# Fitting a minibinder to the N-terminal loop of a phosphatase

The surface this binder covers is mostly loop: a stretch near the target's N-terminus that runs from threonines and prolines through a leucine to two aspartates, beside a small hydrophobic patch. The target is a TIGR01244 family phosphatase from Sphingomonadales, possibly a single domain of it.

Target sequence: MTTPTPLDDKVFVAGQIAPEEMRALAEQGFRSVIGNRPDGEEPGQPTWAELSAAAREAGLEAKLIPIASAEDMEARKAEFAKATAEMPGPILAFCRTGTRSARLYEAAQE

The starting design, a helical minibinder of 91 residues: NDEELVDSLSDEEFMSFMRRKIERSLSSREAKIRFNLVVNWLEENAPGMTKDDWRQLERALRIMLRRSSNPDERRIIRLFLRFAERKRREQ

Folding the sequences together gives this model.
């Protein structure tokens, strides 16, 4: 799998990941994943249940902070800031393309 | 000095240089993992990056520098920044 994009020393972002990629993430040194993508956005999208189960099997912490709108982003930026502060790093935050997760990161820094 | 060397290195040479510098300069396994992730990302992405992409990486690197109190990490981050700034100007 491709290397997630660094936003700082702890937080990285990527587009949609597959359950099968969780072991590779752990082997790269990641310790946590945060999903920013609600279930059901696209046909064939892995569910959070599948993703979080695979993450736990690989020894990763997993948290869902779903963002579907700008209102969600504003409402949940404090939750995201708290999660990135508390969860062990390196942390991968992901959505469909990584853009939403990167914007949530920026909003959380304000 | 390392900064002058970095100015003269190709992308491939820079990545090899940084892997060696990370290994020799940092004692923490956790820190080596973090900075090698940056090298991996650059190897995958640098050929296609635009000026704005380089600015975005520089922003991430400046955050890392502000947060780091370890002198060896700070030296590593500054070398990444020097490379990124040069690549951005070359765009």
């Amino acid at each position: 799998m491709t290397t997630p994009t660094p936003l700082d020393d702890k937080v990285f972002v990527a587009g949609q990941i597959a359950p099968e990629e969780m072991r590779a993430l752990a082997e790269q040194g990641f310790r946590s994943v945060i999903g920013n993508r609600p279930d059901g956005e696209e046909p064939g999208q892995p569910t959070w249940a599948e993703l979080s189960a695979a993450a736990r099997e690989a020894g990763l912490e997993a948290k869902l902070i779903p963002i579907a709108s700008a209102e969600d982003m504003e409402a949940r930026k404090a939750e995201f800031a708290k999660a990135t502060a508390e969860m062990p790093g390196p942390i991968l935050a992901f959505c469909r393309t990584g853009t939403r997760s990167a914007r949530l990161y920026e909003a959380a820094q304000e | 000095n390392d900064e002058e060397l970095v100015d003269s290195l190709s992308d491939e040479e820079f990545m090899s240089f940084m892997r060696r510098k990370i290994e020799r300069s940092l004692s923490s396994r956790e820190a080596k993992i973090r900075f090698n992730l940056v090298v991996n990302w650059l190897e995958e992405n640098a050929p296609g990056m635009t000026k704005d992409d380089w600015r975005q990486l520089e922003r991430a690197l400046r955050i890392m520098l502000r947060r780091s109190s370890n002198p060896d990490e700070r030296r590593i981050i500054r070398l990444f920044l020097r490379f990124a700034e040069r690549k951005r100007r070359e765009q």

Every structure and change in binding here is computed, not measured.

Helix 3 of the binder lies across the target's Thr3, Thr5 and Pro6 and the patch formed by Phe12, Phe30 and Pro90. Helix 4 meets the target's Leu7, Asp8 and Asp9. All mutations are in the binder, and each design is made from and compared with the current lead, initially the starting design.

## Helix 3, the hydrophobic patch and the threonines

Binder Leu37 rests on target Phe12, Phe30 and Pro90, Leu57 grazes target Pro6, and Ile63 lies against target Asp8. Does a design with L37A, L57M and I63N lose affinity?

Yes, predicted affinity falls sharply, and no reliable binding pose emerges. Alanine probably leaves the patch uncovered, although the other mutations may contribute.

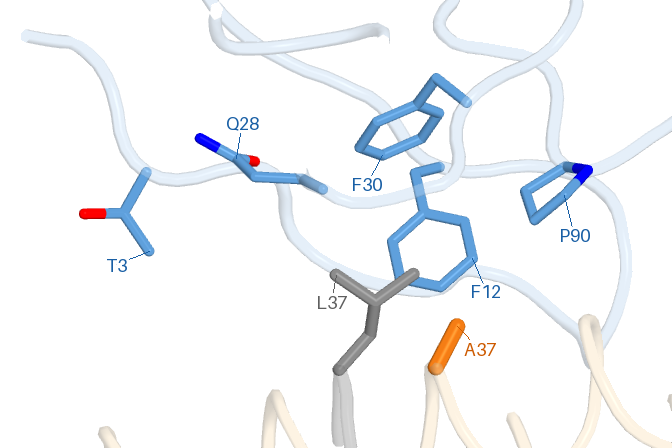
L37A beside target Phe12, Phe30 and Pro90, with the old side chain gray, the new one orange and target residues blue. Each close-up shows one of several predicted models, with close polar atoms joined by dashes; the text counts only contacts that most of the models share.

Binder Trp41 covers target Thr3, Thr5 and Pro6 and hydrogen-bonds to Thr5, while binder Ser8 and Gln56 have no lasting contacts. Is binding preserved, improved or reduced following S8R, W41H and Q56R?

Predicted binding improves, and this design becomes the current lead. His41 stays against target Thr5 and Pro6 and hydrogen-bonds to the Pro4 backbone, though binder Asn40 and Glu44 lose some contact with the target's N-terminus. The new bond may help, as may the arginines' charge, but neither arginine holds a steady contact.

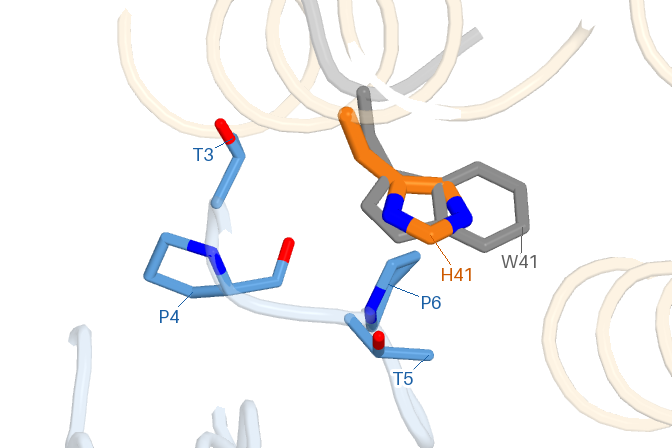
W41H beside target Thr3, Pro4, Thr5 and Pro6.

L37S replaces the leucine on the patch, and N45E replaces an asparagine that brushes target Thr3. Would you say the pair raises, lowers or preserves binding?

It lowers predicted binding greatly, leaving the binder's placement uncertain. Small, polar serine is probably a poor partner for two phenylalanines and a proline.

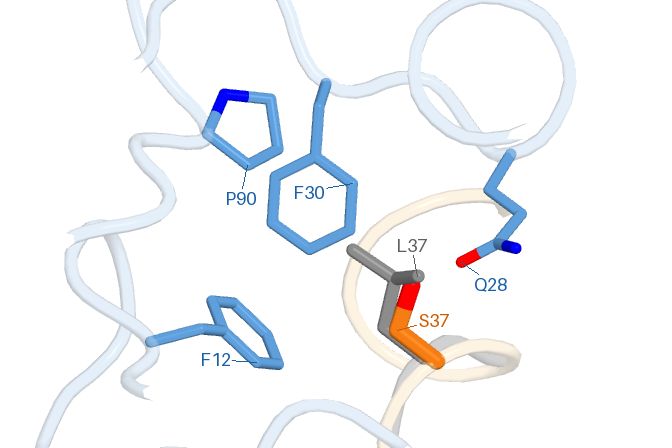
L37S facing target Phe12, Phe30 and Pro90.

## The aspartate pair and the patch's rim

In the current lead, binder Arg67 forms salt bridges with target Asp8 and Asp9, Glu44 touches target Thr3, and Leu37 covers the patch. Could you order L37A, E44D and R67Y without worrying about losing binding?

No, binding is expected to drop steeply, and no convincing complex forms. Hydrophobic cover and charge pairing are removed together, so their costs cannot be separated.

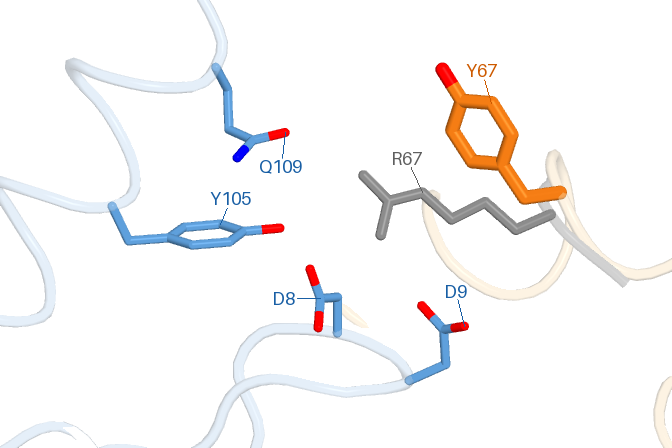
R67Y near target Asp8 and Asp9, with the variant laid onto the earlier pose.

Binder Arg34 lies against target Asp9 and hydrogen-bonds to its backbone, while binder Met64 and Arg67 meet both aspartates. What would you anticipate from R34E, M64Y and R67Y?

A large predicted decline, with no dependable pose. Removing two positive charges and adding a negative one beside an acidic loop plausibly turns attraction into repulsion.

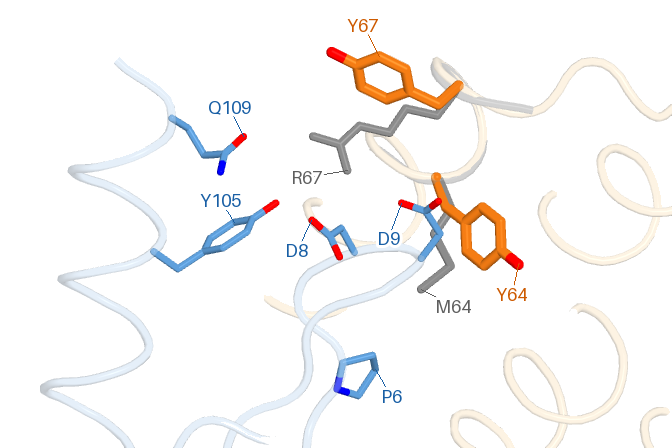
R67Y and M64Y near target Pro6, Asp8 and Asp9, with the variant laid onto the earlier pose.

Binder Ile33 sits against target Gly29 at the patch's rim, Glu44 against target Thr3, and Ile63 against target Asp8. Do I33Y, E44N and I63H cost affinity?

Yes, a great deal of predicted affinity is lost, and the binder finds no clear position. Tyrosine may be too bulky for the rim, but there are no contacts to confirm this.

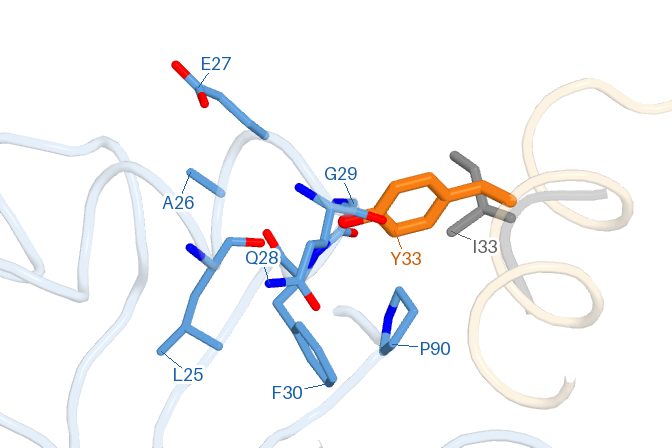
I33Y near target Gly29, Phe30 and Pro90, with the variant laid onto the earlier pose.

Binder Val38 touches target Pro6, while Leu37 holds the patch and Arg67 the aspartates. After L37W, V38T and R67F, is binding preserved, improved or reduced?

Modelled binding is much reduced, and the binder docks differently. Trp37 meets target Leu7 and Ala102, Thr38 hydrogen-bonds to the target's Pro6 backbone, and Phe67 lies among target Met1, Pro4, Leu25, Gln28 and Phe30. These new contacts apparently cannot replace those of the leucine and arginine.

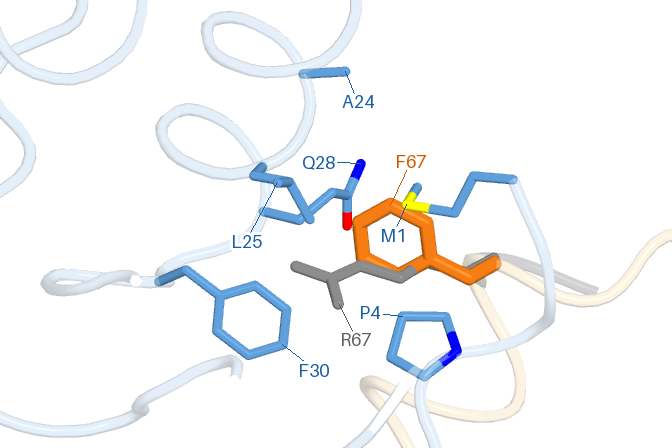
R67F among target Met1, Pro4, Leu25, Gln28 and Phe30, with the old binder laid onto the new pose.

A60N changes an alanine resting on target Leu7, and R67V changes the arginine paired with the aspartates. Does this raise, lower or preserve binding?

It lowers predicted binding severely, with no trustworthy pose. Valine cannot form salt bridges, and polar asparagine probably suits the target's leucine poorly.

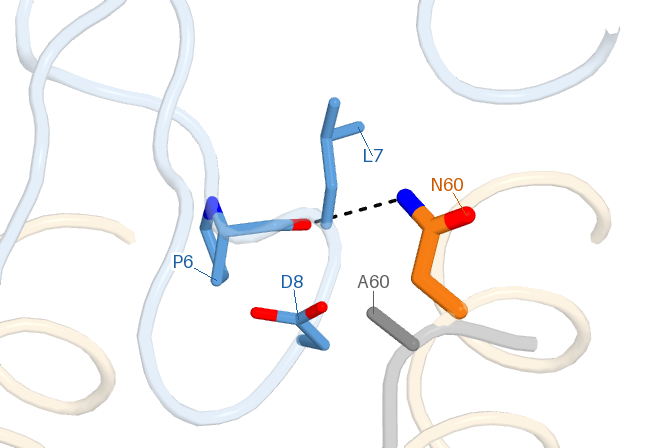
A60N beside target Pro6, Leu7 and Asp8.

Binder Ile33 touches target Gly29, and Leu57 only just reaches target Pro6. Is it safe to order I33Y with L57R?

No, computed binding is far weaker and the pose is unresolved. Crowding at the rim could be responsible, as could a charge placed beside proline.

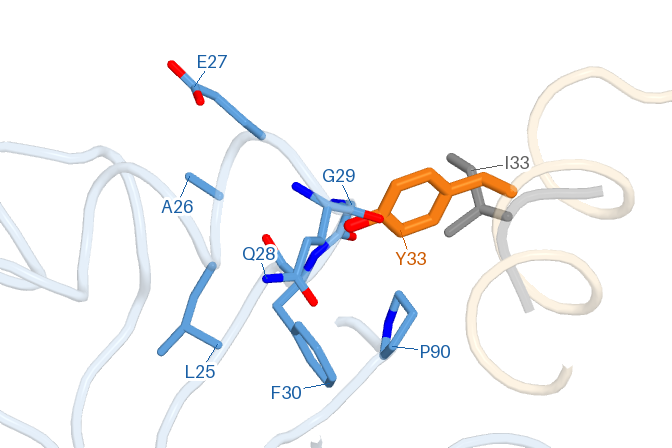
I33Y near target Gln28, Gly29 and Pro90, with the variant laid onto the earlier pose.

## Along the loop from Pro6 to Asp9

Binder Arg59 forms a salt bridge with target Glu106, and Met64 lies along target Asp8 and Asp9. If you tried R59K and M64F, what would you expect?

A predicted improvement, and both mutations join the current lead. Lys59 keeps the bridge, Phe64 covers both aspartates, and Arg67 now also presses against target Asp9. Binder Val38 loses its contact and His41 its backbone bond. The rigid ring may support the loop well, though its contribution is not isolated.

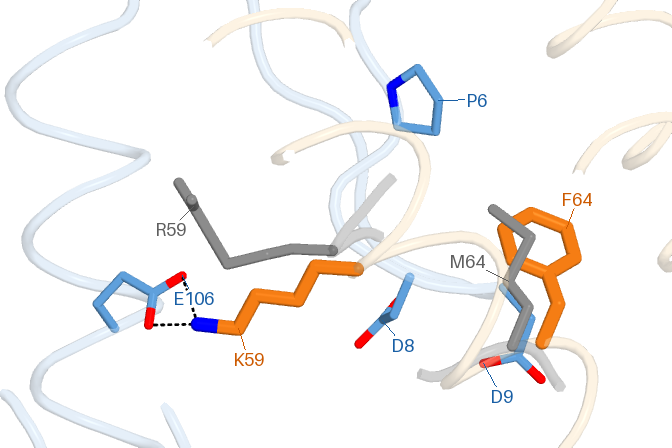
M64F and R59K with target Asp8, Asp9 and Glu106.

F64H replaces that ring over the aspartates, and L57V shortens the leucine skimming target Pro6. Does this design lose affinity?

Yes, the predicted loss is large. His64 touches only target Asp9, Val57 has no lasting contact, and binder Arg34 and Arg67 no longer nestle against Asp9. Binder His41 and Asn45 gain hydrogen bonds, which seemingly cannot offset the looser packing.

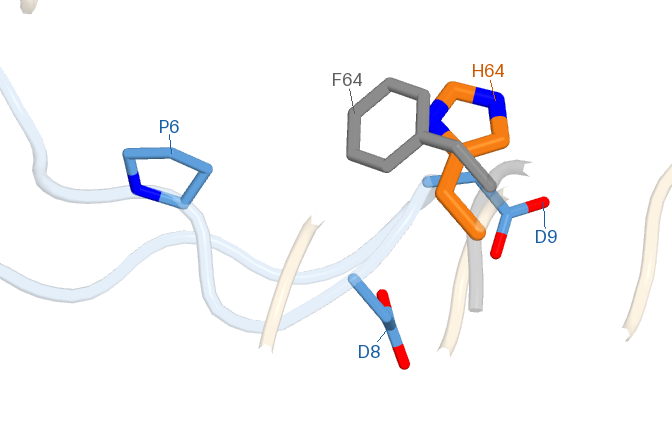
F64H beside target Pro6, Asp8 and Asp9.

Binder His41 rests on target Thr5 and Pro6, Phe64 covers the aspartates, and Lys87 has no steady partner. Is binding preserved, improved or reduced with H41Y, F64M and K87R?

Predicted binding is roughly preserved, and the current lead stays. Tyr41 and Met64 keep the same partners, and Val38 regains target Pro6. Arg67 trades its packing against target Asp9 for a hydrogen bond to target Gln109. Methionine thus seems workable at position 64, at least in this combination.

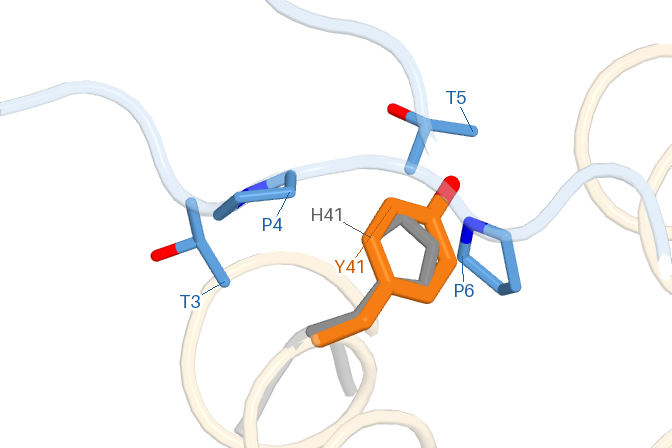
H41Y beside target Thr5 and Pro6.

Binder Ile33 meets target Gly29, Lys59 pairs with target Glu106, and Arg67 pairs with the aspartates. Do I33L, K59H and R67M raise, lower or preserve binding?

They lower modelled binding drastically, and the pose changes. Met67 moves to target Pro4 and Gln28, Leu33 grazes target Thr99 and Arg103, and His59 has no stable contact. The lost salt bridges probably help to orient the binder.

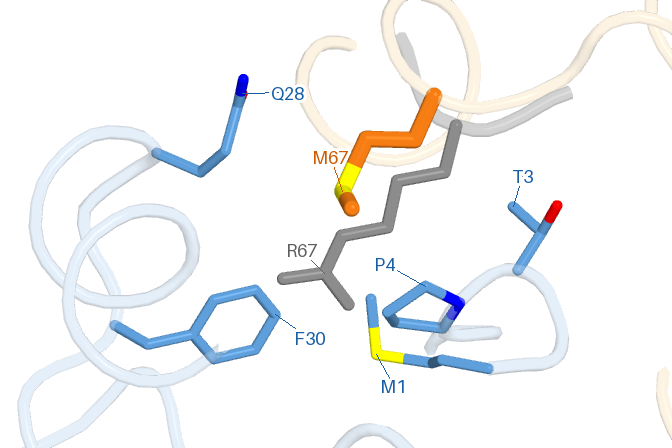
R67M near target Pro4 and Gln28, with the old binder laid onto the new pose.

Binder Arg8 has no steady contact, His41 lies on target Thr5 and Pro6, and Leu57 brushes that proline. Can you order R8P, H41Y and L57R without risking binding?

No, binding is predicted to fall a long way. Tyr41 also reaches target Thr3, and Arg57 contacts target Pro6 and bonds to its backbone. However, binder Lys59, Ala60 and Ile63 lose target Glu106, Leu7 and Asp8, respectively. Since Tyr41 is tolerated in another design, likelier causes are Arg57 displacing helix 4 or the new proline disturbing helix 1.

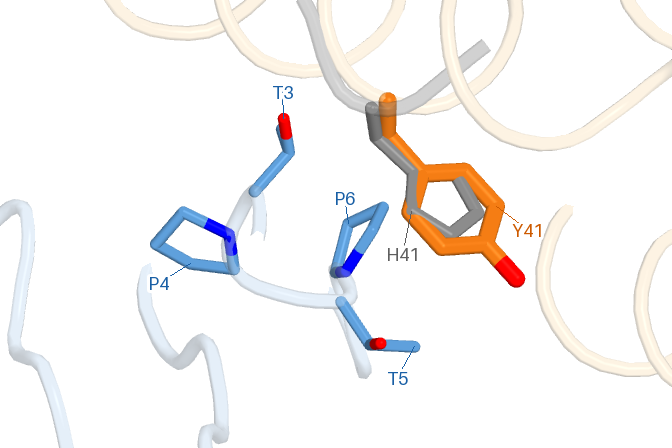
H41Y with target Thr3, Thr5 and Pro6.

Binder Glu44 touches target Thr3, Leu57 skims target Pro6, and Ala60 rests on target Leu7. What outcome would you anticipate for E44A, L57F and A60V?

An improvement in predicted binding, making this the current lead. Phe57 lies against target Pro6, Val60 spans target Pro6 and Leu7, and Ala44 keeps target Thr3. His41 gains a hydrogen bond to target Thr5, while Lys59 loses its salt bridge. The larger hydrophobic side chains probably fill spare room over the loop.

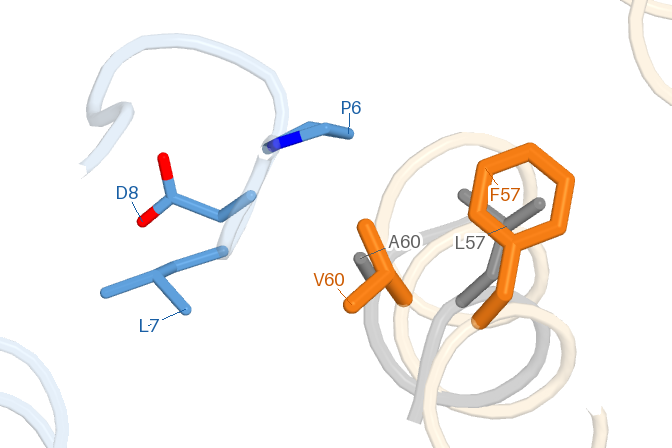
A60V and L57F beside target Pro6, Leu7 and Asp8.

I33T changes an isoleucine now touching target Gly29 and Pro90, while F57L and V60A reverse the two mutations over target Pro6 and Leu7. Is affinity lost?

Yes, predicted affinity declines. Thr33 keeps only target Gly29, Leu57 scarcely reaches target Pro6, and Ala60 keeps only target Leu7. This supports the value of covering the prolines, without showing which matters more.

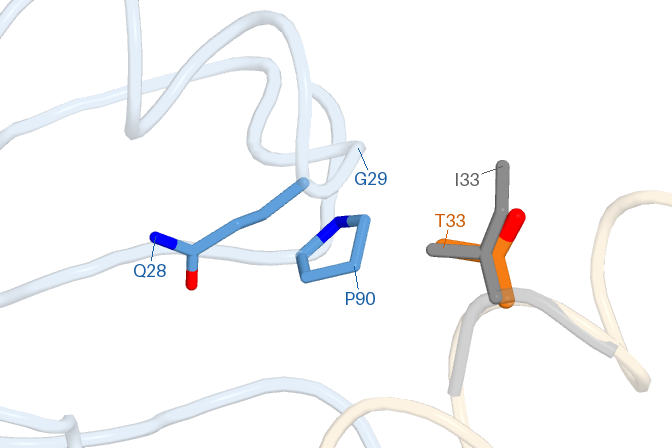
I33T beside target Gln28, Gly29 and Pro90.

Binder Leu37 covers the patch, Ala44 touches target Thr3, and Val60 spans target Pro6 and Leu7. Following L37G, A44Y and V60W, is binding preserved, improved or reduced?

Predicted binding is heavily reduced, with no credible pose. Glycine offers the patch no side chain and may weaken the helix, while tryptophan may overfill the space that valine fits.

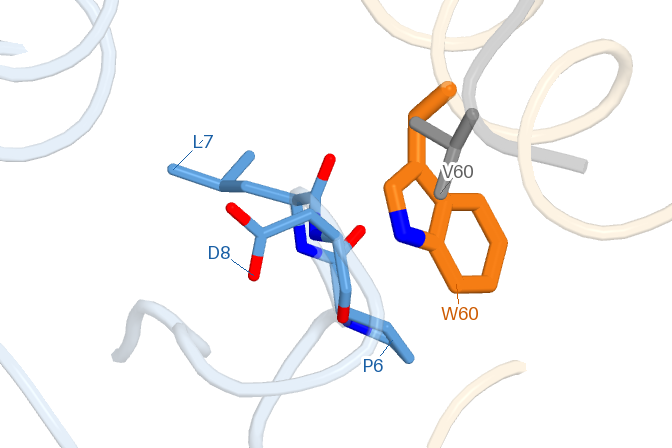
V60W beside target Pro6, Leu7 and Asp8.

## The whole interface

The best design overall carries S8R, W41H, E44A, Q56R, L57F, R59K, A60V and M64F. Its predicted binding is far better than the starting design's, and its interface is modelled with confidence.

Final sequence: NDEELVDRLSDEEFMSFMRRKIERSLSSREAKIRFNLVVNHLEANAPGMTKDDWRRFEKVLRIFLRRSSNPDERRIIRLFLRFAERKRREQ

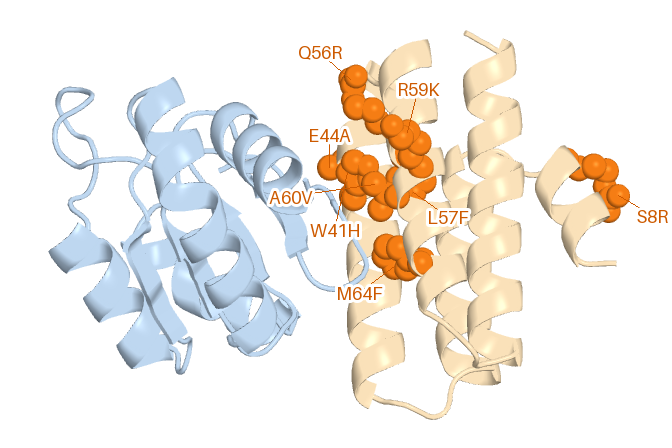
The final complex, with the target pale blue, the binder pale orange and side chains that differ from the start as orange spheres.

The predictions favor two anchors on the binder: leucine at 37 on target Phe12, Phe30 and Pro90, and arginine at 67 against target Asp8 and Asp9. Every design that replaces either fares far worse, although each also carries other mutations.

Around these anchors, they favor close hydrophobic packing. Binder Phe57 and Val60 cover target Pro6 and Leu7, binder Ile33 lines the patch's rim, and binder Ile63 lies along the acidic end of the loop with phenylalanine or methionine at 64. Histidine or tyrosine at binder position 41 suits target Thr5 and Pro6, while binder Glu44 and the salt bridge to target Glu106 appear dispensable.

With the same caution about combined mutations, the predictions argue against tiny, polar or very bulky residues at binder position 37, tyrosine at 33, arginine at 57, asparagine or tryptophan at 60, histidine at 64, and removing positive charge opposite the target's aspartates.